The target is elongation factor Ts from Chloroflexota.

Target sequence: MAVDVKLVRDLRDQTGAGIMDCKEALEKSDGDMEKAIQALREKGVASATKRVGKDTNEGVIETYLHTGGRVGAMVELGCETDFVARTEEFRKLAHDICMQVAAMGPVYVEADEIEEGDDRPPAQIVLMLQPYIKNNSSSVGEMVRELAGKVGENIKVVRFTRLAVGE

Starting minibinder sequence: GPLTPAERRRYKELLMGTMGAHAASQKGNDEPYDETVEELASSPDPRARRAAEAFEAIDDDDELFDALMRIFGLDRDNQ

Computed backbone of the complex, before any changes:
Amino acid sequence: MAVDVKLVRDLRDQTGAGIMDCKEALEKSDGDMEKAIQALREKGVASATKRVGKDTNEGVIETYLHTGGRVGAMVELGCETDFVARTEEFRKLAHDICMQVAAMGPVYVEADEIEEGDDRPPAQIVLMLQPYIKNNSSSVGEMVRELAGKVGENIKVVRFTRLAVGE
Amino acid sequence: GPLTPAERRRYKELLMGTMGAHAASQKGNDEPYDETVEELASSPDPRARRAAEAFEAIDDDDELFDALMRIFGLDRDNQ
């Protein structure tokens, strides 16, 4: 059951998970890297649920402006530390959510924000419930929670805006 | 002219499916890619046929997304 330190380091470098979690995942997977990655993914989802509600005082503002300038979006993606906010994975998620907003035109971030009398389908108007453009089998919310679990911090879409010429 | 609500919904669905097939192909699963190209290229809708050409020509996901938004007219339409 002893796990090669090099494998543990490789798994951490690939996933960003904590060193002890990487060691445990490899031990449970008998050194199988793909199984260890999946185990970390599953564990991260469970842990991310427990961190919902933690303050997100760090983060980035990201943008997407379509070529030609007729539609654009801006998103505030929050996290707990500046370290996570500066990672390429975090910034990429924020940018991808901007693309989601530009293309899919959500109205609300979360379902509990839906105004009384708005009876449009939640999966169309609530960002966190929309199918993710780069993985249609997952919602945007599931992708956010997956990253939160991977990095061990709460991650929250704080707000967004979408502008389109002639709106 | 502006998209009808039905056209807007349909083009959003085609954009979503194409981006999903692109992502799957980048992970080594080409079956959705092949299916999507065939569906788009055989469509009577000229926008869908242009989308097939873009999908086959563009590897970068941000560039592909940008092209599809333009091709489907989603960059010129109010929501």

All structures and effects described here are computed predictions, and none has been confirmed by experiment.

## Step 1: L74->A/D75->K

Engineered into the starting design, the L74->A/D75->K substitutions are predicted to loosen binding greatly. Both lie in the binder's C-terminal loop, where L74 grazes target R162 and D75 hydrogen-bonds to and rests against target H66. The variant cannot be placed reliably on the target, and the effects of shortening one side chain and reversing the other's charge cannot be separated. The starting design remains the running best.

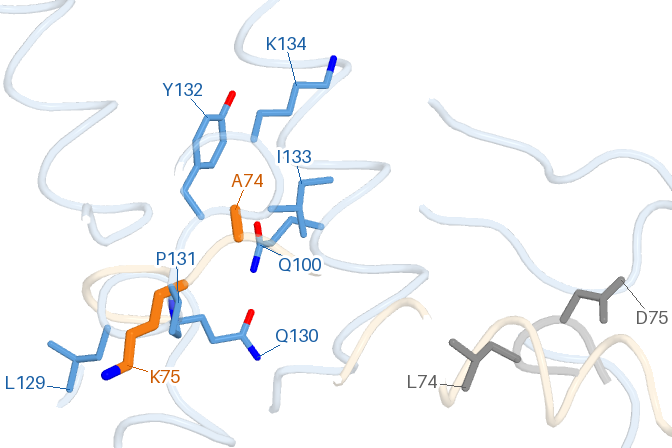
L74->A/D75->K laid onto the earlier pose, with old side chains in gray, new ones in orange and target residues, including Q100, P131 and I133, in blue. Dashes in these pictures mark polar contacts in a single prediction; the text goes by what most predictions agree on, which may be fewer bonds.

## Step 2: D66->K

In the D66->K variant, the binder's predicted hold on the target is weaker. D66, in binder helix 4, hydrogen-bonds to target Y64, H66 and T67. Lysine merely lies against H66, which binder M69 now also touches. Losing the hydrogen bonds of a short polar side chain probably accounts for the decline.

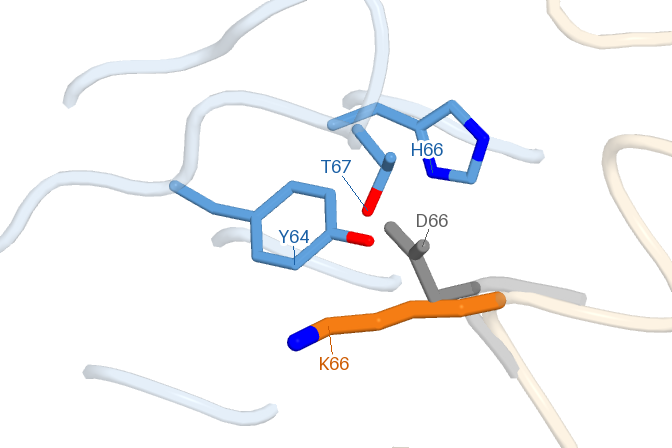
D66->K with target Y64, H66 and T67.

## Step 3: F65->M

The predicted effect of F65->M is that binding gets much weaker. F65, in binder helix 4, sits in a hydrophobic patch formed by target Y64, M99, A103 and I133. Methionine yields no dependable binding arrangement. It is also nonpolar, so its flexible, unbranched shape may be the difficulty.

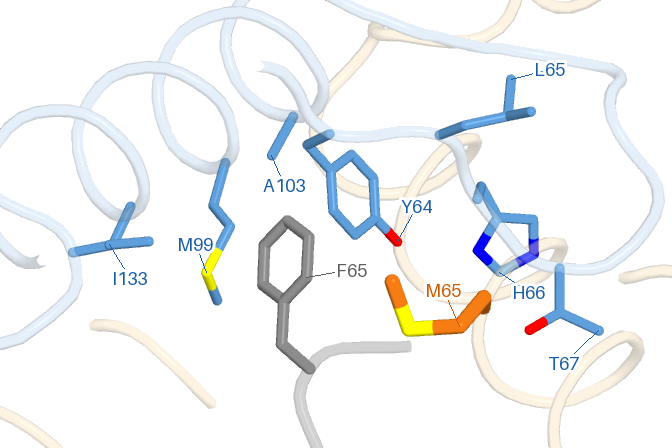
F65->M laid onto the earlier pose, with target residues including Y64, M99, A103 and I133.

## Step 4: K12->L

Introduced into the running best, K12->L roughly preserves modelled binding. K12, in binder helix 1, leans on target M104. Leucine keeps that contact and reaches target A103, whose backbone gains a hydrogen bond from binder R8, while binder D61 stops packing against target K134. The charge at position 12 appears dispensable, but the substitution is not carried forward.

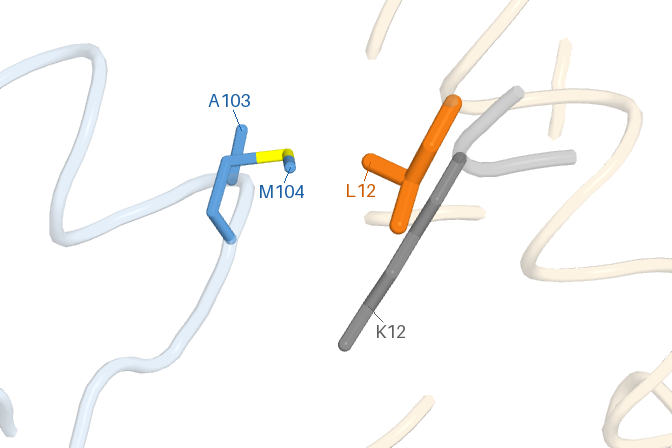
K12->L with target A103 and M104.

## Step 5: L15->A/R76->I

In the L15->A/R76->I variant, the computed hold on the target is far weaker. Beforehand, binder L15 in helix 1 only brushes target A103 and M104, and binder R76 in the loop lies against target R70 despite their like charges. Removing that apparent repulsion while trimming the leucine leaves the binder's placement uncertain, and either substitution could be responsible.

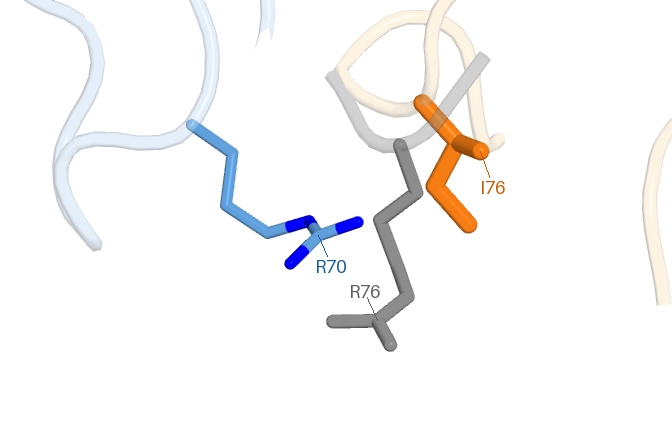
R76->I with target R70.

## Step 6: M19->Q

The expected effect of M19->Q is much weaker binding. M19, in binder helix 1, packs against target I133. Glutamine makes no lasting target contact, and the binder adopts a different pose. The two side chains are similar in length, which suggests that a polar amide is a poor partner for this hydrophobic spot.

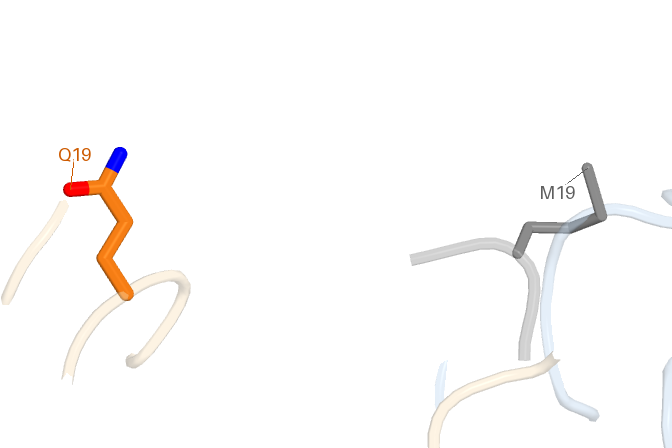
M19->Q, with the old binder laid onto the new pose and no target residue near enough to draw.

## Step 7: G20->A

Built into the running best, G20->A tightens predicted binding. G20, in binder helix 1, only skims target I133 and N136, whereas alanine forms a backbone-to-backbone hydrogen bond with I133. Packing is lost between binder M16 and target N136, and between binder D61 and target K134. Alanine favors helices more than glycine does and may steady the backbone for the new bond. This variant becomes the running best.

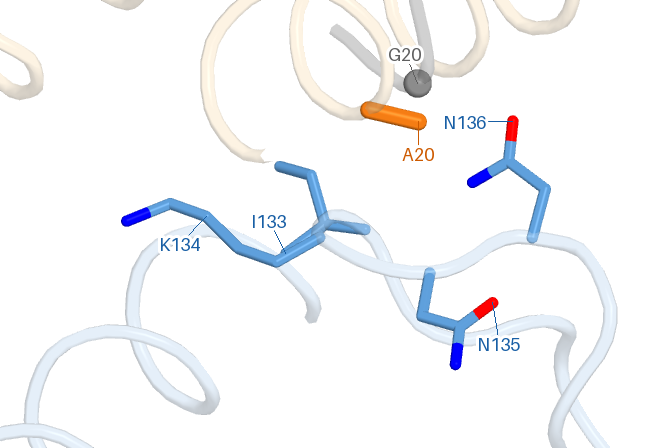
G20->A with target I133, K134, N135 and N136.

## Step 8: D75->K

In the D75->K variant, the binder's modelled hold is weaker. This loop residue trades its hydrogen bond and packing with target H66 for contact with target R70 and V71, while binder R76 leaves R70. New backbone hydrogen bonds from binder D66 and D77 to target H66 and E167, respectively, do not compensate. A positive charge beside target R70 may contribute to the loss.

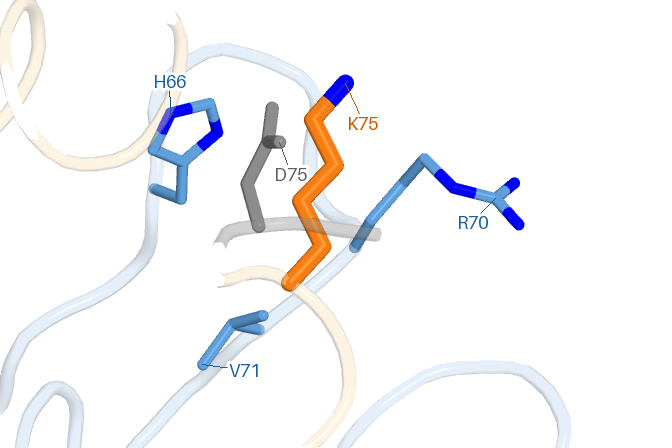
D75->K with target H66, R70 and V71.

## Step 9: D62->L

The computed effect of D62->L is that binding gets far weaker. D62, in binder helix 4, touches and hydrogen-bonds to target H95. Leucine has a similar branched shape but cannot make that bond, and the variant finds no reliable pose. The polar pairing with the histidine therefore seems important.

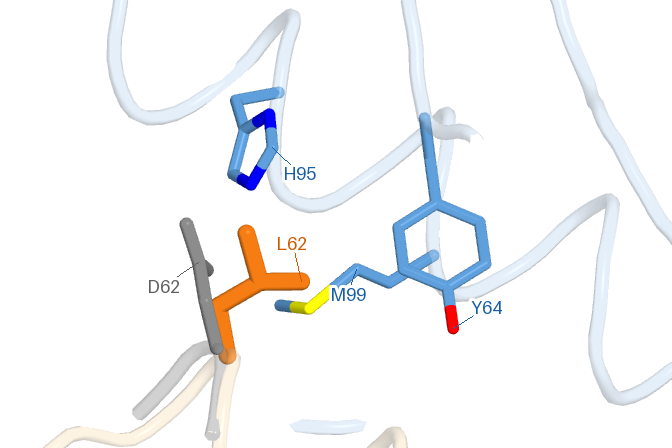
D62->L laid onto the earlier pose, with target Y64, H95 and M99.

## Step 10: L15->R

Engineered into the running best, L15->R is predicted to loosen binding sharply. Binder L15 makes only marginal contact with target A103 and I133, whereas arginine packs against A103 and hydrogen-bonds to its backbone. Despite some added packing elsewhere, its helix 1 neighbors lose theirs: K12 with target M104, and M16 and M19 with target I133. The long, charged side chain plausibly disturbs the seating of this largely hydrophobic face.

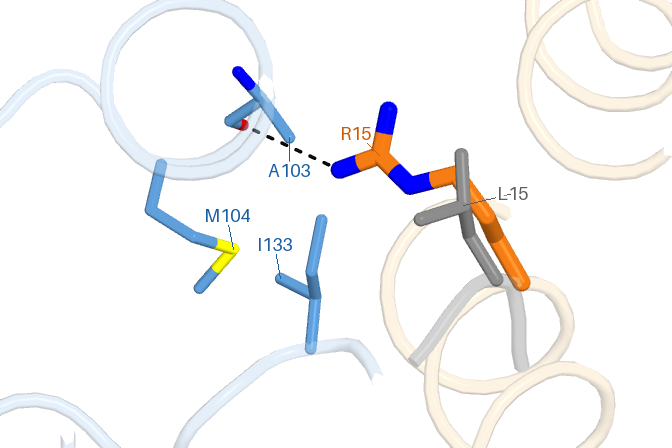
L15->R with target A103, M104 and I133.

## Step 11: F65->L/D66->T

In the F65->L/D66->T variant, the binder's predicted hold on the target is stronger. In binder helix 4, L65 retains target Y64 and M99 but gives up A103 and I133. Binder T66 hydrogen-bonds to target Y64 and rests against H66, without the former bonds to H66 and T67. Binder M16, D61 and D62 gain packing with target N136, M99 and Y64, respectively, while binder D75 parts from target H66.

A compact hydrophobic residue beside a short polar one may let the helix settle more favorably, although neither substitution can be credited alone. Both join A20 in the running best.

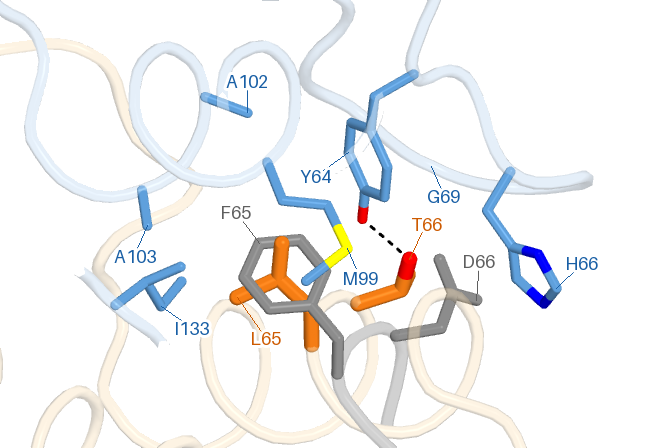
F65->L/D66->T with target residues including Y64, H66, M99, A103 and I133.

## Step 12: L74->Q/R76->K

The modelled effect of L74->Q/R76->K is that binding gets much weaker. In the binder loop, L74 grazes target R162 and R76 lies against target R70, but neither replacement keeps a stable contact. Backbone hydrogen bonds from binder G17, A20 and D75 to target N136, I133 and R70, respectively, also disappear. The disruption thus reaches helix 1 even though charge is conserved, and it cannot be assigned to one substitution.

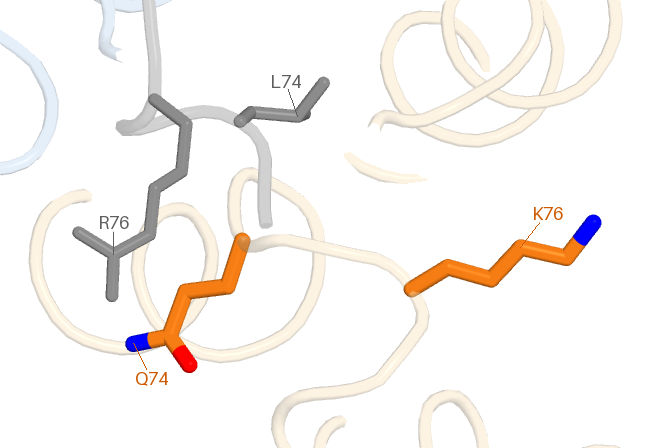
L74->Q/R76->K, with the old binder laid onto the new pose and no target residue near enough to draw.

## Step 13: A20->L

Placed in the running best, A20->L greatly loosens computed binding. Binder A20 shares a backbone hydrogen bond with target I133, and with leucine no trustworthy pose emerges. Helix 1 approaches the target loop closely here, probably leaving room for a methyl group but little more.

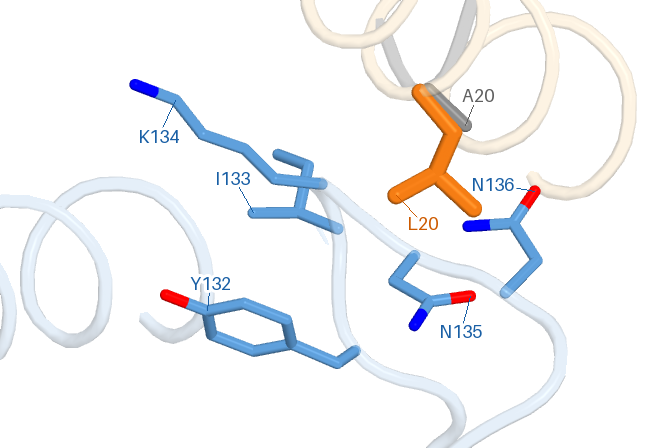
A20->L laid onto the earlier pose, with target Y132 through N136.

## Step 14: K12->L/D62->Q

In the K12->L/D62->Q variant, the expected hold on the target is far weaker. In the running best, binder K12 contacts target M104, while binder D62 packs against target Y64 and H95 and hydrogen-bonds to H95. The variant has no well-defined placement. Because K12->L alone is neutral in an earlier background, D62->Q is the likelier cause, suggesting that a longer, uncharged polar group cannot stand in for aspartate.

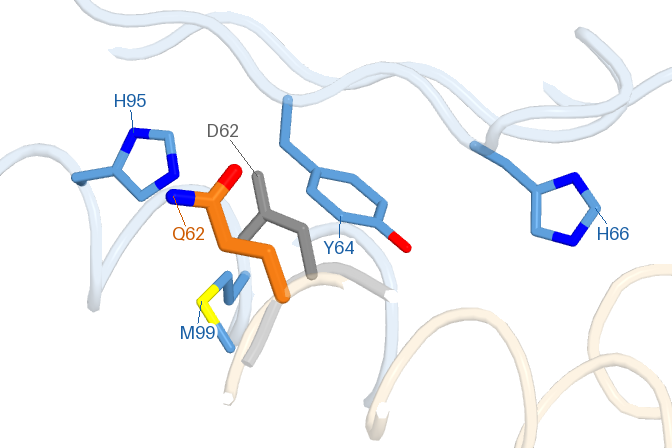
D62->Q with target Y64, H66, H95 and M99.

## Step 15: Q79->V

The predicted effect of Q79->V is that binding gets weaker. Q79, the binder's last residue, has no persistent contact with the target, whereas valine touches target G105. This added contact does not explain the decline.

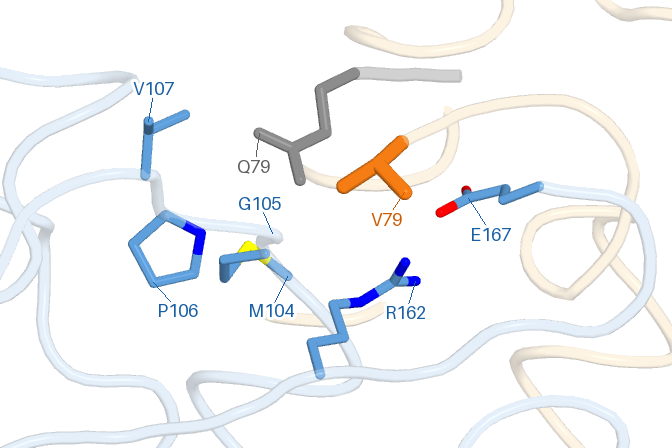
Q79->V with target residues including M104, G105, P106 and R162.

## Step 16: L15->A/L74->R

Introduced into the running best, L15->A/L74->R loosens modelled binding severely. Binder position 15 loses its light contact with target A103 and I133, as does position 74 with target R162. Binder D75 and R76 both detach from target R70, although binder L65 gains target I133. The leucines may support the binder's own structure, or R74 may be repelled by nearby target arginines; the paired substitutions leave the cause open.

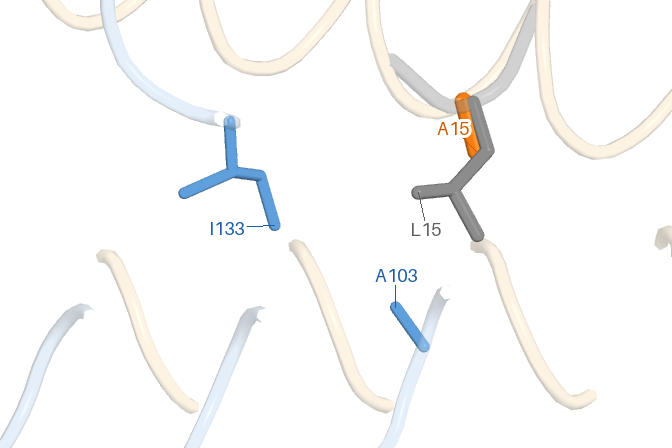
L15->A with target A103 and I133.

## Step 17: D75->F

In the D75->F variant, the binder's computed hold is weaker. Binder D75 rests against target R70 and makes a backbone hydrogen bond to it. Phenylalanine spreads across target H66, R70 and V71, and its backbone bond goes to target R162 instead. Binder R76 moves from R70 to target V165, G166 and E167. As with lysine, a larger residue at position 75 seems to rearrange the loop unfavorably despite new contacts.

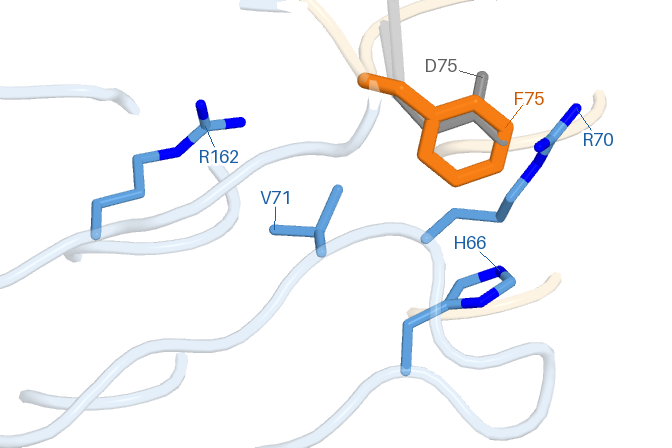
D75->F with target H66, R70, V71 and R162.

## Best design and target preferences

The best design comes from step 11 and carries G20->A/F65->L/D66->T. It is predicted to bind far better than the starting design, with a confidently modelled interface.

Final sequence: GPLTPAERRRYKELLMGTMAAHAASQKGNDEPYDETVEELASSPDPRARRAAEAFEAIDDDDELLTALMRIFGLDRDNQ

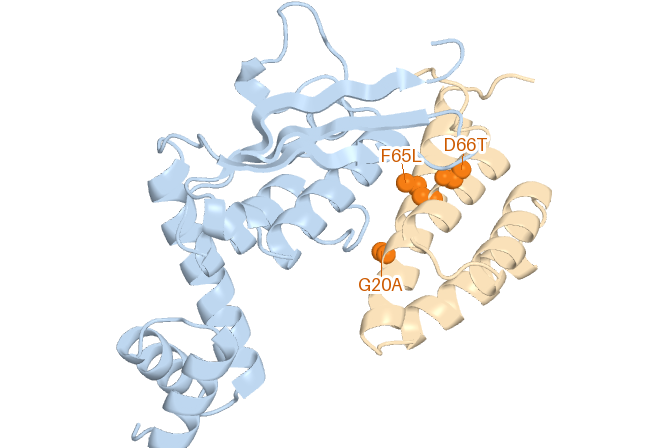
The final complex, with the target in pale blue, the binder in pale orange and the side chains changed by G20->A/F65->L/D66->T as orange spheres.

The predictions favor a binder that covers the target's hydrophobic surface with two helices. On binder helix 1, M16 contacts target M104, P131, I133 and N136, and position 19 prefers nonpolar methionine to glutamine against target I133. Alanine suits position 20 better than either glycine or leucine. Position 12 accepts lysine or leucine, while position 15 fares best as leucine.

On binder helix 4, the favored combination is leucine at 65, against target Y64 and M99, with threonine at 66, hydrogen-bonded to target Y64. Aspartate is preferred at 62 for its bond to target H95. Binder D61 forms a salt bridge with target K134, and binder M69 covers target V71, A102 and A103, although neither position is varied.

The predictions disfavor arginine at binder position 15, leucine at 62, methionine at 65 and lysine at 66. They also favor retaining L74, D75, R76 and Q79 in the binder loop, with the caveat that L74 and R76 are changed only alongside other substitutions. Extra contacts do not ensure stronger predicted binding, particularly when existing ones with target I133 or R70 are displaced.